Mutating a nanobody against a putative pterin-4-alpha-carbinolamine dehydratase

The target is a putative pterin-4-alpha-carbinolamine dehydratase from Pseudomonadota.

Target sequence: MSPVLAGADRAAALASLSGWVERDDGSSLFREFVFRDFAEAFAFMTQVALAAERLEHHPDWTNRWNRVEITLSTHESGGLTERDIALAHEIDRAAL

Starting nanobody, numbered sequentially along the chain: QVQLQESGGGLVQPGGSLRLSCAASGSSISGYFMGWYRQAPGKQRELVAAINNEGLTAYADSVKGRFTISRDNAKNTVYLQMNSLKPEDTAVYYCTAIDQSEQKAYWGQGTQVTVSS

Computed backbone of the complex, before any changes:
């Protein structure tokens, strides 16, 4: 149901983010998060999982010790949507 | 998918010890990251300890050296050994599991720990 961001709306949405890298010809966003230890990474992943449930939109992630790599995309829409942007903001907030 | 039930809470004097257990059902915990959170009245929930699927542990600074998390995958149970308890440790303690493949967190209902003279 979420439309793919295009044109000025896409530009504005991406401008609201920092630290995220576009991938897959602009259809996904990537960010690596590095924490002091596994406890902080665990707490971060828990917060992200809670945000994903609230937004009904889940990331792909990988974790290696204190590192969590996150990829955001809306596969069913074929491009970035407002759901990806909302989740990116929640993820950034969880990392503070 | 996984259901978590904490036990072992109670009233204890400062300097005392308590062991919490988290029994899991519905799924094996062997592939899950496991952790303990606590929430004191009027405070935000905070992570206390975590243990990954391979047994690597990490702790909040406030409990290092006093608390030990462990897991027994054969019994499908996670433990929190709490030593040298302080009034500041008074909280409801929650067991947490993270399913990496679904990016989903599961929570127990909590067990009360009260450290009071």
């Amino acid at each position: 149901m979420s439309p793919v961001l295009a044109g000025a709306d896409r530009a504005a949405a991406l401008a609201s983010l920092s630290g995220w890298v576009e991938r897959d010809d602009g259809s996904s966003l990537f960010r690596e998060f590095v924490f002091r230890d596994f406890a902080e990474a665990f707490a971060f992943m828990t917060q992200v999982a809670l945000a994903a449930e609230r937004l009904e939109h889940h990331p792909d992630w990988t974790n290696r010790w204190n590192r969590v790599e996150i990829t955001l995309s809306t596969h069913e829409s074929g491009g970035l949507t407002e759901r990806d942007i909302a989740l990116a903001h929640e993820i950034d907030r969880a990392a503070l | 998918q996984v259901q978590l039930q904490e036990s072992g809470g109670g009233l204890v004097q400062p300097g005392g010890s308590l062991r919490l257990s988290c029994a899991a059902s519905g799924s094996s915990i062997s592939g899950y990251f496991m952790g303990w959170y606590r929430q004191a009245p009027g405070k935000q929930r905070e992570l206390v300890a975590a243990i990954n699927n391979e047994g690597l542990t990490a702790y909040a600074d406030s409990v290092k050296g006093r608390f030990t998390i462990s897991r027994d995958n054969a019994k499908n149970t996670v433990y929190l050994q709490m030593n040298s308890l302080k009034p500041e440790d008074t909280a409801v303690y929650y067991c947490t599991a993270i399913d990496q493949s679904e990016q989903k967190a599961y929570w127990g209902q909590g067990t009360q720990v009260t450290v009071s003279s």

Every structure and outcome described here is a computational prediction, and none has been measured.

Round 1 tries A50W, which is predicted to be strongly deleterious. In the parent sequence, Ala50 of the binder's CDR2 rests against Phe38 and Phe42, on a target helix. With tryptophan the binder has no reliable placement. The likely explanation is that a methyl group fits against those rings, while an indole needs more room than they leave.

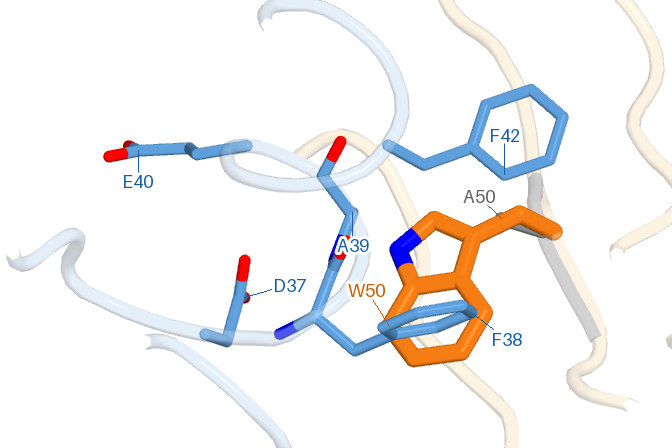
A50W overlaid on the parent's pose near target Phe38, Ala39 and Phe42, with the old side chain in gray, the new one in orange and target residues in blue. Throughout, dashed lines are the polar contacts of just the one model drawn; the text goes by what most predictions agree on, which may be fewer bonds.

Round 2 tests Q103L, and the modelled interface deteriorates. The binder's Gln103, in CDR3, lies against target Pro59 and Trp61. Leucine might seem a natural partner for those rings, but the variant's pose is uncertain. Its forked end may be the wrong shape for the site.

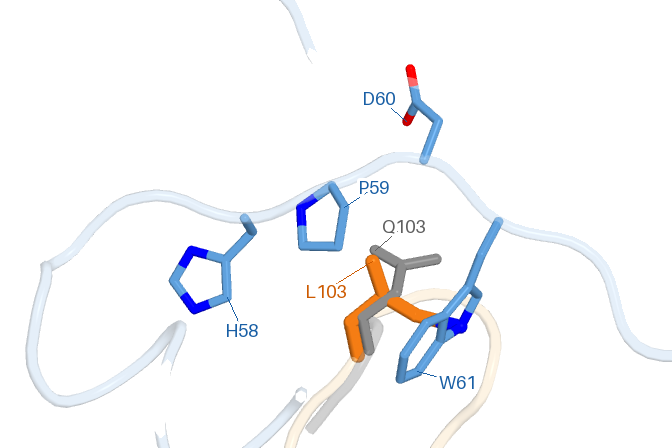
Q103L beside target His58, Pro59 and Trp61.

With A58L in round 3, the modelled interface deteriorates sharply. Ala58 in the binder's CDR2 touches target Phe38 and Ala39 at the start of the helix, and the leucine variant has no dependable pose. As at position 50, the two proteins probably approach too closely for a large side chain.

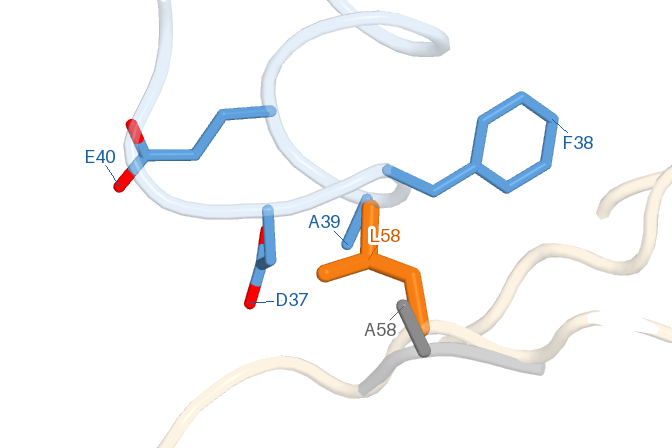
A58L overlaid on the parent's pose near target Phe38 and Ala39.

Round 4 brings N52P, predicted to be highly deleterious. The binder's Asn52 leans on target Phe38, and with proline no convincing complex emerges. Proline removes a backbone NH and restricts the chain, so it may distort this part of CDR2.

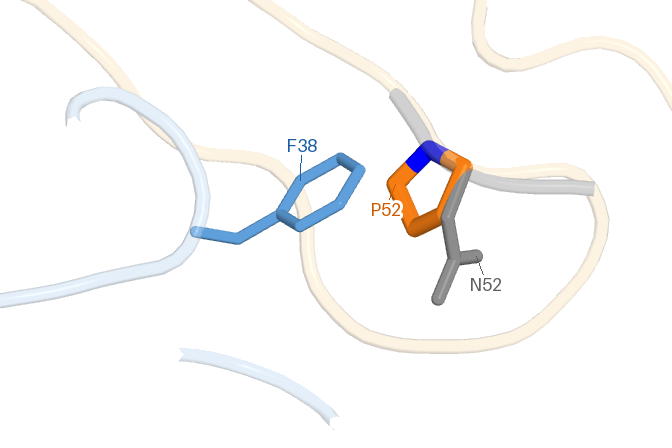
N52P overlaid on the parent's pose near target Phe38.

Round 5 combines Q103G/A105F in CDR3, and the modelled interface gets much worse. Glycine removes the side chain that meets target Pro59 and Trp61, while phenylalanine adds a ring where the binder's Ala105 only grazes target Thr46 and Ala49. The pose becomes unreliable. Lost packing, crowding or both could be responsible.

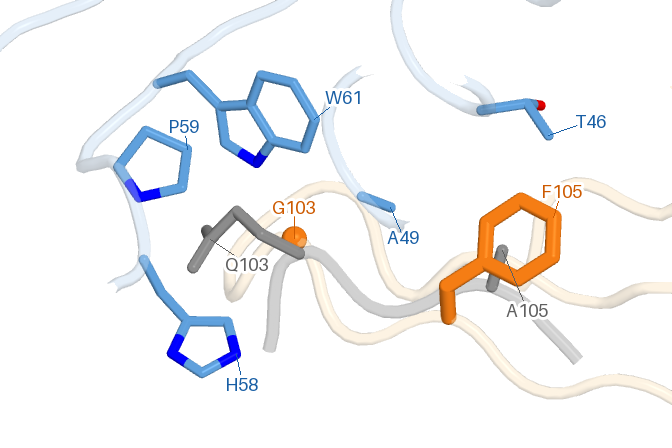
Q103G/A105F with target Thr46, Ala49, Pro59 and Trp61.

A50G, in round 6, is predicted to be deleterious. Where alanine meets both target Phe38 and Phe42, glycine only brushes Phe42, and the binder's Tyr37 and Thr96 lose their packing on that ring too. New contacts from binder Leu56 to target Phe38 and a hydrogen bond from binder Gln100 to target Trp61 do not compensate. Together with round 1, this suggests that position 50 needs a side chain, but a small one.

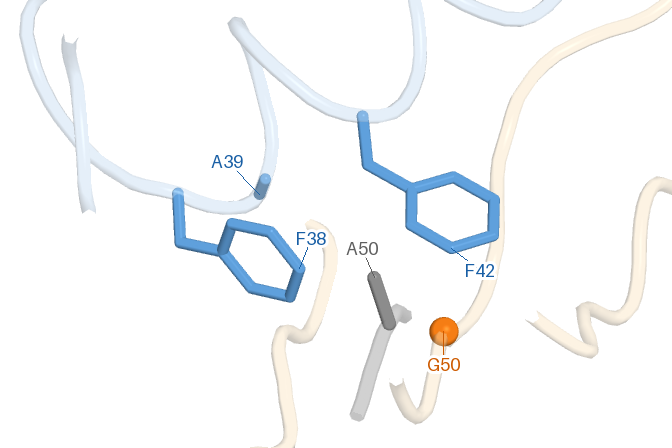
A50G facing target Phe38, Ala39 and Phe42.

In round 7 the mutations are G35V/L56G, and the modelled interface deteriorates badly. The binder's Gly35, in CDR1, just reaches target Phe42, and its Leu56, in CDR2, lightly touches target Phe38 and Trp65. The variant cannot be placed with confidence. Valine may crowd Phe42 and glycine may loosen CDR2, but neither is tested alone.

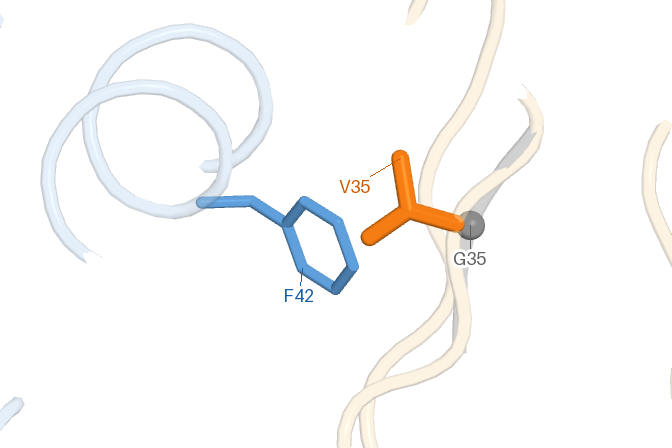
G35V overlaid on the parent's pose near target Phe42.

Round 8 pairs L56S/A105G, and the prediction is deleterious. Both mutations trim nonpolar binder side chains with only glancing contacts, Leu56 to target Phe38 and Trp65, and Ala105 to target Thr46 and Ala49. Such light contacts do not readily explain why the pose becomes uncertain. One or both residues may help shape the binder's loops.

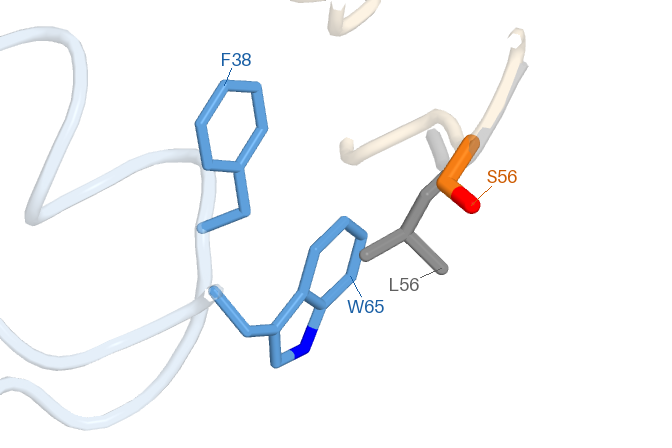
L56S near target Phe38 and Trp65.

Round 9 introduces F33D/I98L, and the modelled interface improves greatly. The binder's Phe33, in CDR1, covers target Phe38, Phe42, Met45 and Asn63, whereas aspartate keeps only the phenylalanines. In CDR3, Leu98 retains isoleucine's contacts with target Phe42 and Met45 but leaves Thr46, as does the packing from binder Tyr37.

Meanwhile the binder's Gln100 now packs on target Met45 and forms hydrogen bonds to Trp61 and Asn63 on the target's strand. Plausibly, removing the bulky ring lets glutamine bring its amide to these polar partners, though the credit cannot be divided between the mutations. The double mutant becomes the parent sequence.

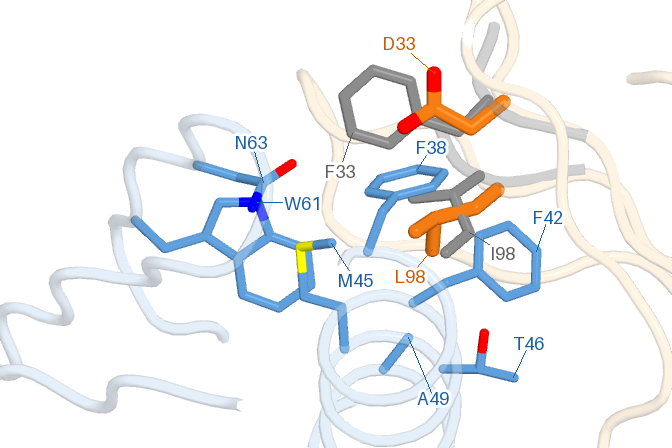
F33D/I98L with target Phe38, Phe42, Met45, Trp61 and Asn63.

Next, round 10 tries A58S/L98N, which is predicted to be very deleterious. Binder Ser58 keeps alanine's contacts and adds a hydrogen bond to the backbone of target Ala39. Binder Asn98 still touches target Phe42 and bonds to its backbone and to Thr46, but loses Met45. The binder's Thr96 also comes off target Phe42, and its Gln100 off Met45. The new hydrogen bonds seem a poor trade for nonpolar packing, perhaps because polar groups must shed water to make them.

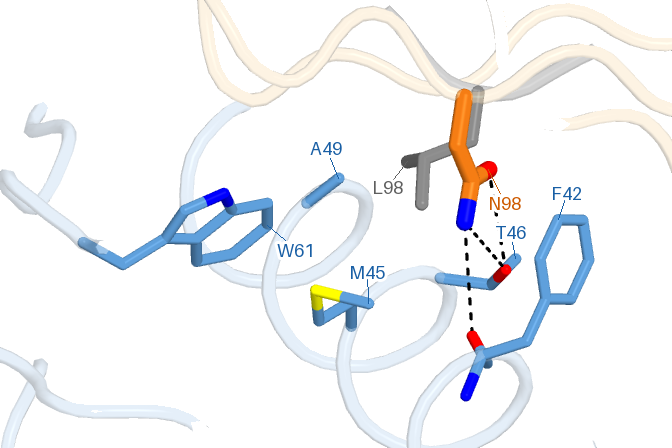
L98N with target Phe42, Met45 and Thr46.

The modelled interface deteriorates severely with L98R/K104H in round 11, leaving no trustworthy pose. Arginine puts a long, charged side chain where the binder's Leu98 meets target Phe42 and Met45. Histidine replaces binder Lys104, which skims target Ala49, Glu53 and His58. Burying the arginine is a likely cost, but losing a positive charge near Glu53 could also matter.

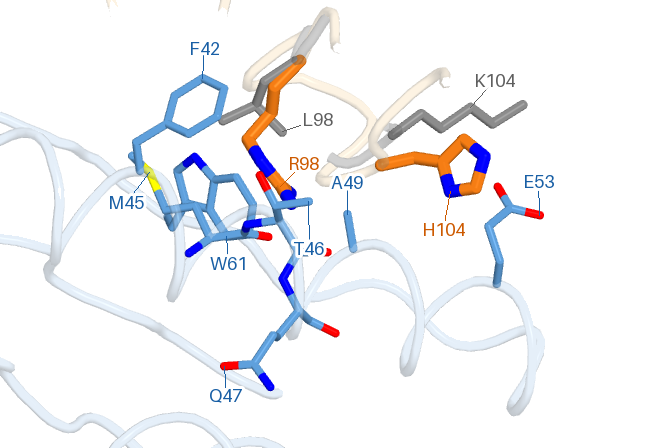
L98R/K104H overlaid on the parent's pose near target Phe42, Met45, Ala49 and Glu53.

Round 12 tests T57P, which is predicted to be beneficial. Thr57 in the binder's CDR2 hardly touches target Trp65, and proline has no consistent target contact, so direct contacts do not explain the gain. Proline may steady the backbone between binder Leu56 and Ala58, which both face the target. T57P joins the parent sequence.

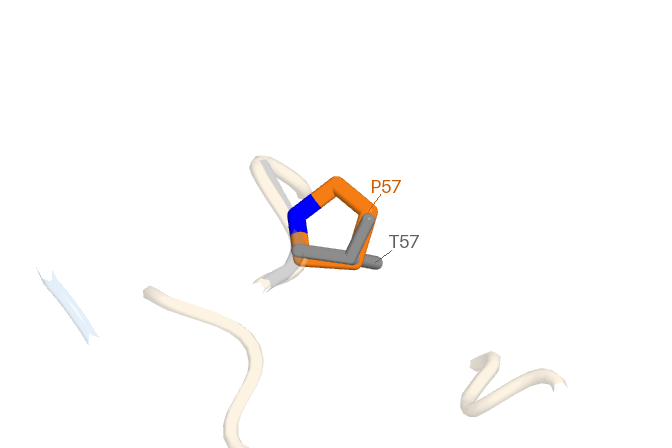
T57P, with no target residue close enough to be drawn.

For round 13 the pair is D33T/N52R, and the modelled interface worsens markedly. Binder Thr33 touches target Phe38 and Phe42 as aspartate does, while binder Arg52 keeps asparagine's contact with Phe38 and adds a hydrogen bond to target Asn63. The binder's Gln100, however, loses its packing on Asn63, and its hydrogen bond to target Trp61 gives way to a backbone one. Arginine may be competing with Gln100 for space, although threonine could share the blame.

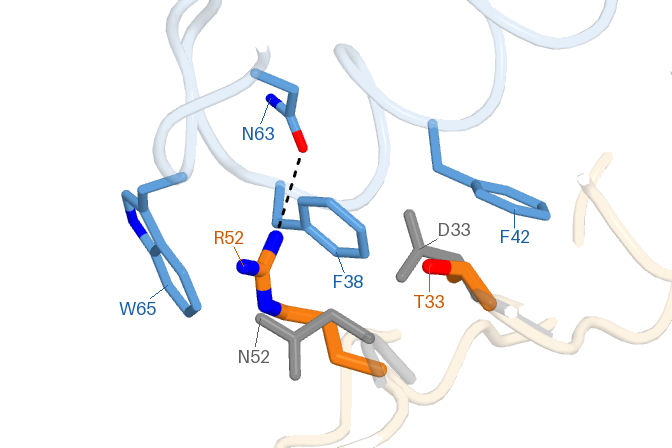
D33T/N52R with target Phe38, Phe42, Asn63 and Trp65.

Round 14 makes the single mutation L98D, predicted to be strongly deleterious. In the current parent sequence, binder Leu98 nestles against target Phe42, Met45 and Trp61. With aspartate there is no credible pose, probably because a carboxylate is costly to bury among those side chains. This supports reading rounds 10 and 11 as a need for a hydrophobic residue here.

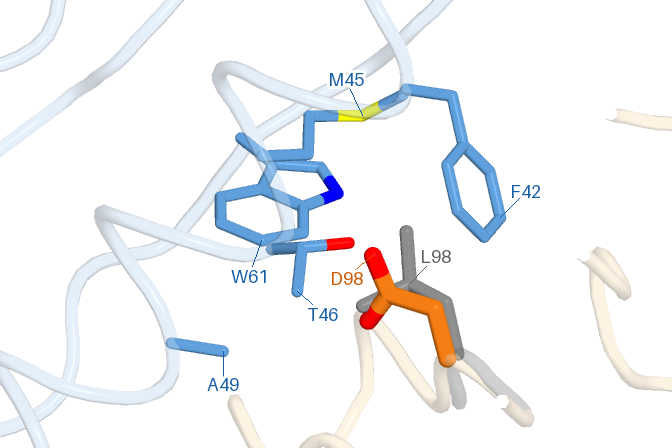
L98D overlaid on the parent's pose near target Phe42, Met45 and Trp61.

Q103V follows in round 15, and the modelled interface improves. Binder Val103 keeps glutamine's contacts with target Pro59 and Trp61 and adds Ala49 and His58, spanning the gap between the target's helix and loop. Binder Gln100 switches to a backbone hydrogen bond with Trp61. Since leucine fares worse in round 2, albeit on an earlier parent, valine's compact shape seems to matter beyond its hydrophobicity. The parent sequence now carries Q103V.

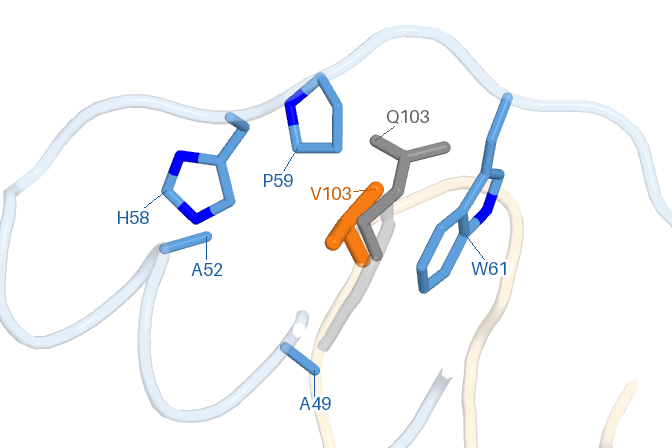
Q103V with target Ala49, His58, Pro59 and Trp61.

Round 16 tries Q100I/V103L, and the prediction is heavily deleterious, with no well-defined pose. The binder's Gln100 packs on target Met45 and Asn63 and hydrogen-bonds to Asn63, a bond that an isoleucine side chain cannot make. Leucine at 103 may also overfill the site that valine occupies. Either mutation could account for the loss.

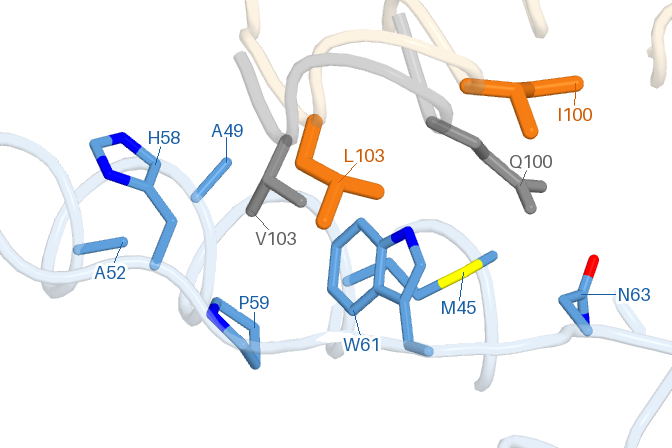
Q100I/V103L overlaid on the parent's pose near target Met45, Pro59, Trp61 and Asn63.

In round 17, D33E/L98I makes the modelled interface deteriorate. Binder Glu33 keeps the contacts with target Phe38 and Phe42. Binder Ile98 adds target Thr46 and Trp61 to leucine's partners, and binder Tyr37 both packs on and hydrogen-bonds to Thr46. However, binder Gln100 stops packing on target Met45 and Asn63, and Val103 withdraws from target His58. The gains around Thr46 appear to be worth less than these CDR3 contacts.

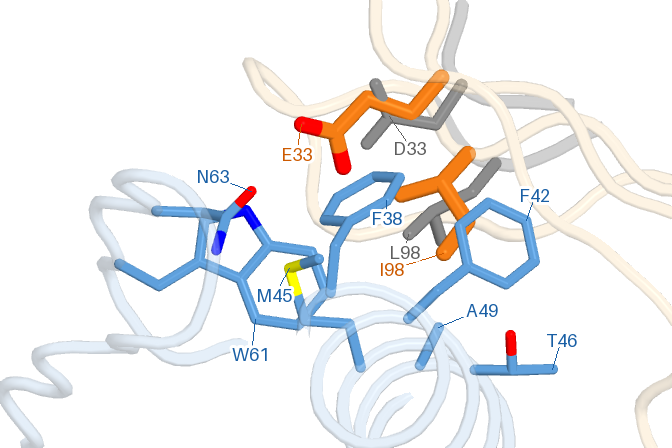
D33E/L98I with target Phe38, Phe42, Met45, Thr46 and Trp61.

Round 18 combines D33G/L56W, which is predicted to be deleterious. Binder Gly33 loses target Phe38 and scarcely reaches Phe42, while binder Trp56 meets target Trp65 just as leucine does, gaining no new partner. Binder Gln100 loses its packing on target Met45 and all its hold on Asn63. Aspartate may help position Gln100 rather than merely make room for it, but the tryptophan prevents a firm conclusion.

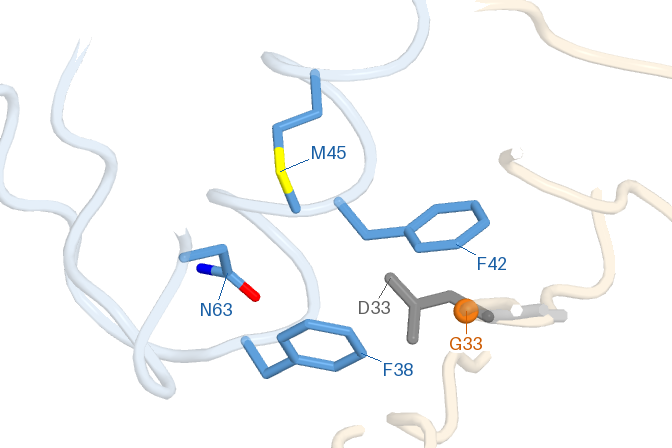
D33G with target Phe38, Phe42, Met45 and Asn63.

Round 19 tests D33E alone, and the modelled interface deteriorates. Glutamate has the same charge as aspartate and touches the same target residues, Phe38 and Phe42. Yet binder Gln100 loses its packing on target Met45 and Asn63 and its hydrogen bond to Asn63. In exchange, binder Tyr37 packs on target Thr46, Leu98 packs on target Trp61, and Gln100 gains a hydrogen bond to that tryptophan. One extra methylene seems enough to unsettle Gln100, so round 17 need not be blamed on isoleucine.

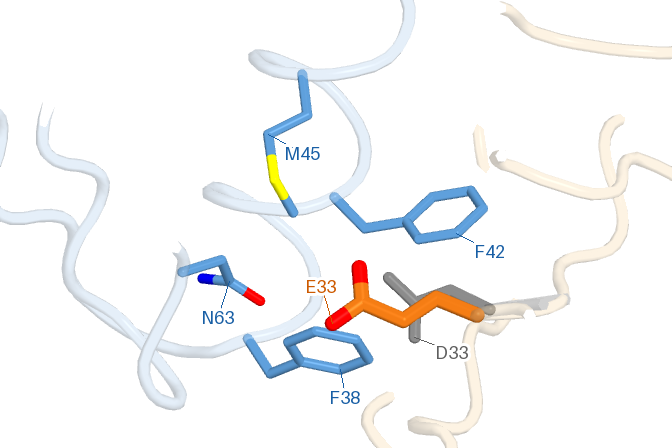
D33E with target Phe38, Phe42, Met45 and Asn63.

The best design overall is the one from round 15, carrying F33D/T57P/I98L/Q103V. Its modelled interface is confidently placed and far better than that of the starting nanobody.

Final sequence: QVQLQESGGGLVQPGGSLRLSCAASGSSISGYDMGWYRQAPGKQRELVAAINNEGLPAYADSVKGRFTISRDNAKNTVYLQMNSLKPEDTAVYYCTALDQSEVKAYWGQGTQVTVSS

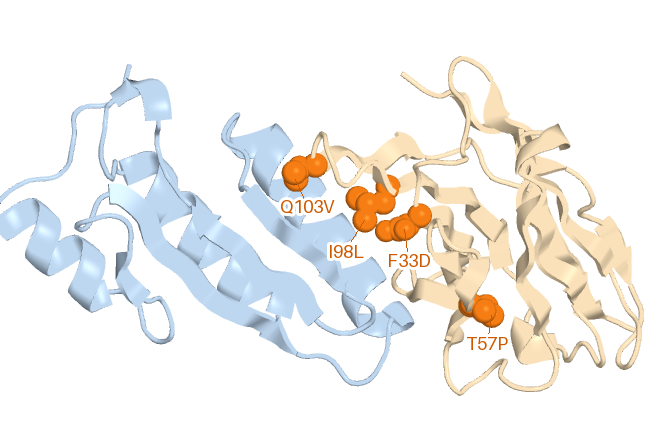
The final complex, with the target in pale blue, the binder in pale orange and the side chains that differ from the start as orange spheres.

The predictions favor a binder that fits closely around the target's hydrophobic helix face, especially Phe38, Phe42 and Met45. On the binder, that means small residues at 50 and 58, with alanine the best tried at each, Asn52 beside them, and a hydrophobic residue such as leucine at 98. Binder Tyr37, Leu47, Thr96 and Trp107 complete the cover of the helix. At the edges, binder Leu56 meets target Trp65 and binder Asp61 forms a salt bridge with target Arg36. These last contacts are retained throughout the carried designs or seen in the final model, but none is tested by a single mutation.

Along the target's strand and loop, the models prefer glutamine at binder position 100, reaching target Met45, Trp61 and Asn63, and a compact valine at 103, against target Ala49, His58, Pro59 and Trp61. They also favor the short aspartate at binder position 33, apparently for its effect on Gln100, and proline at 57, possibly for its effect on the backbone.

The predictions argue against bulk at binder positions 50 and 58, glycine at 50, proline at 52, polar or charged residues at 98, leucine at 103 and even a modest lengthening at 33. Extra hydrogen bonds do not rescue the variants that give up packing on target Phe42 or Met45, or that pull binder Gln100 away from target Asn63.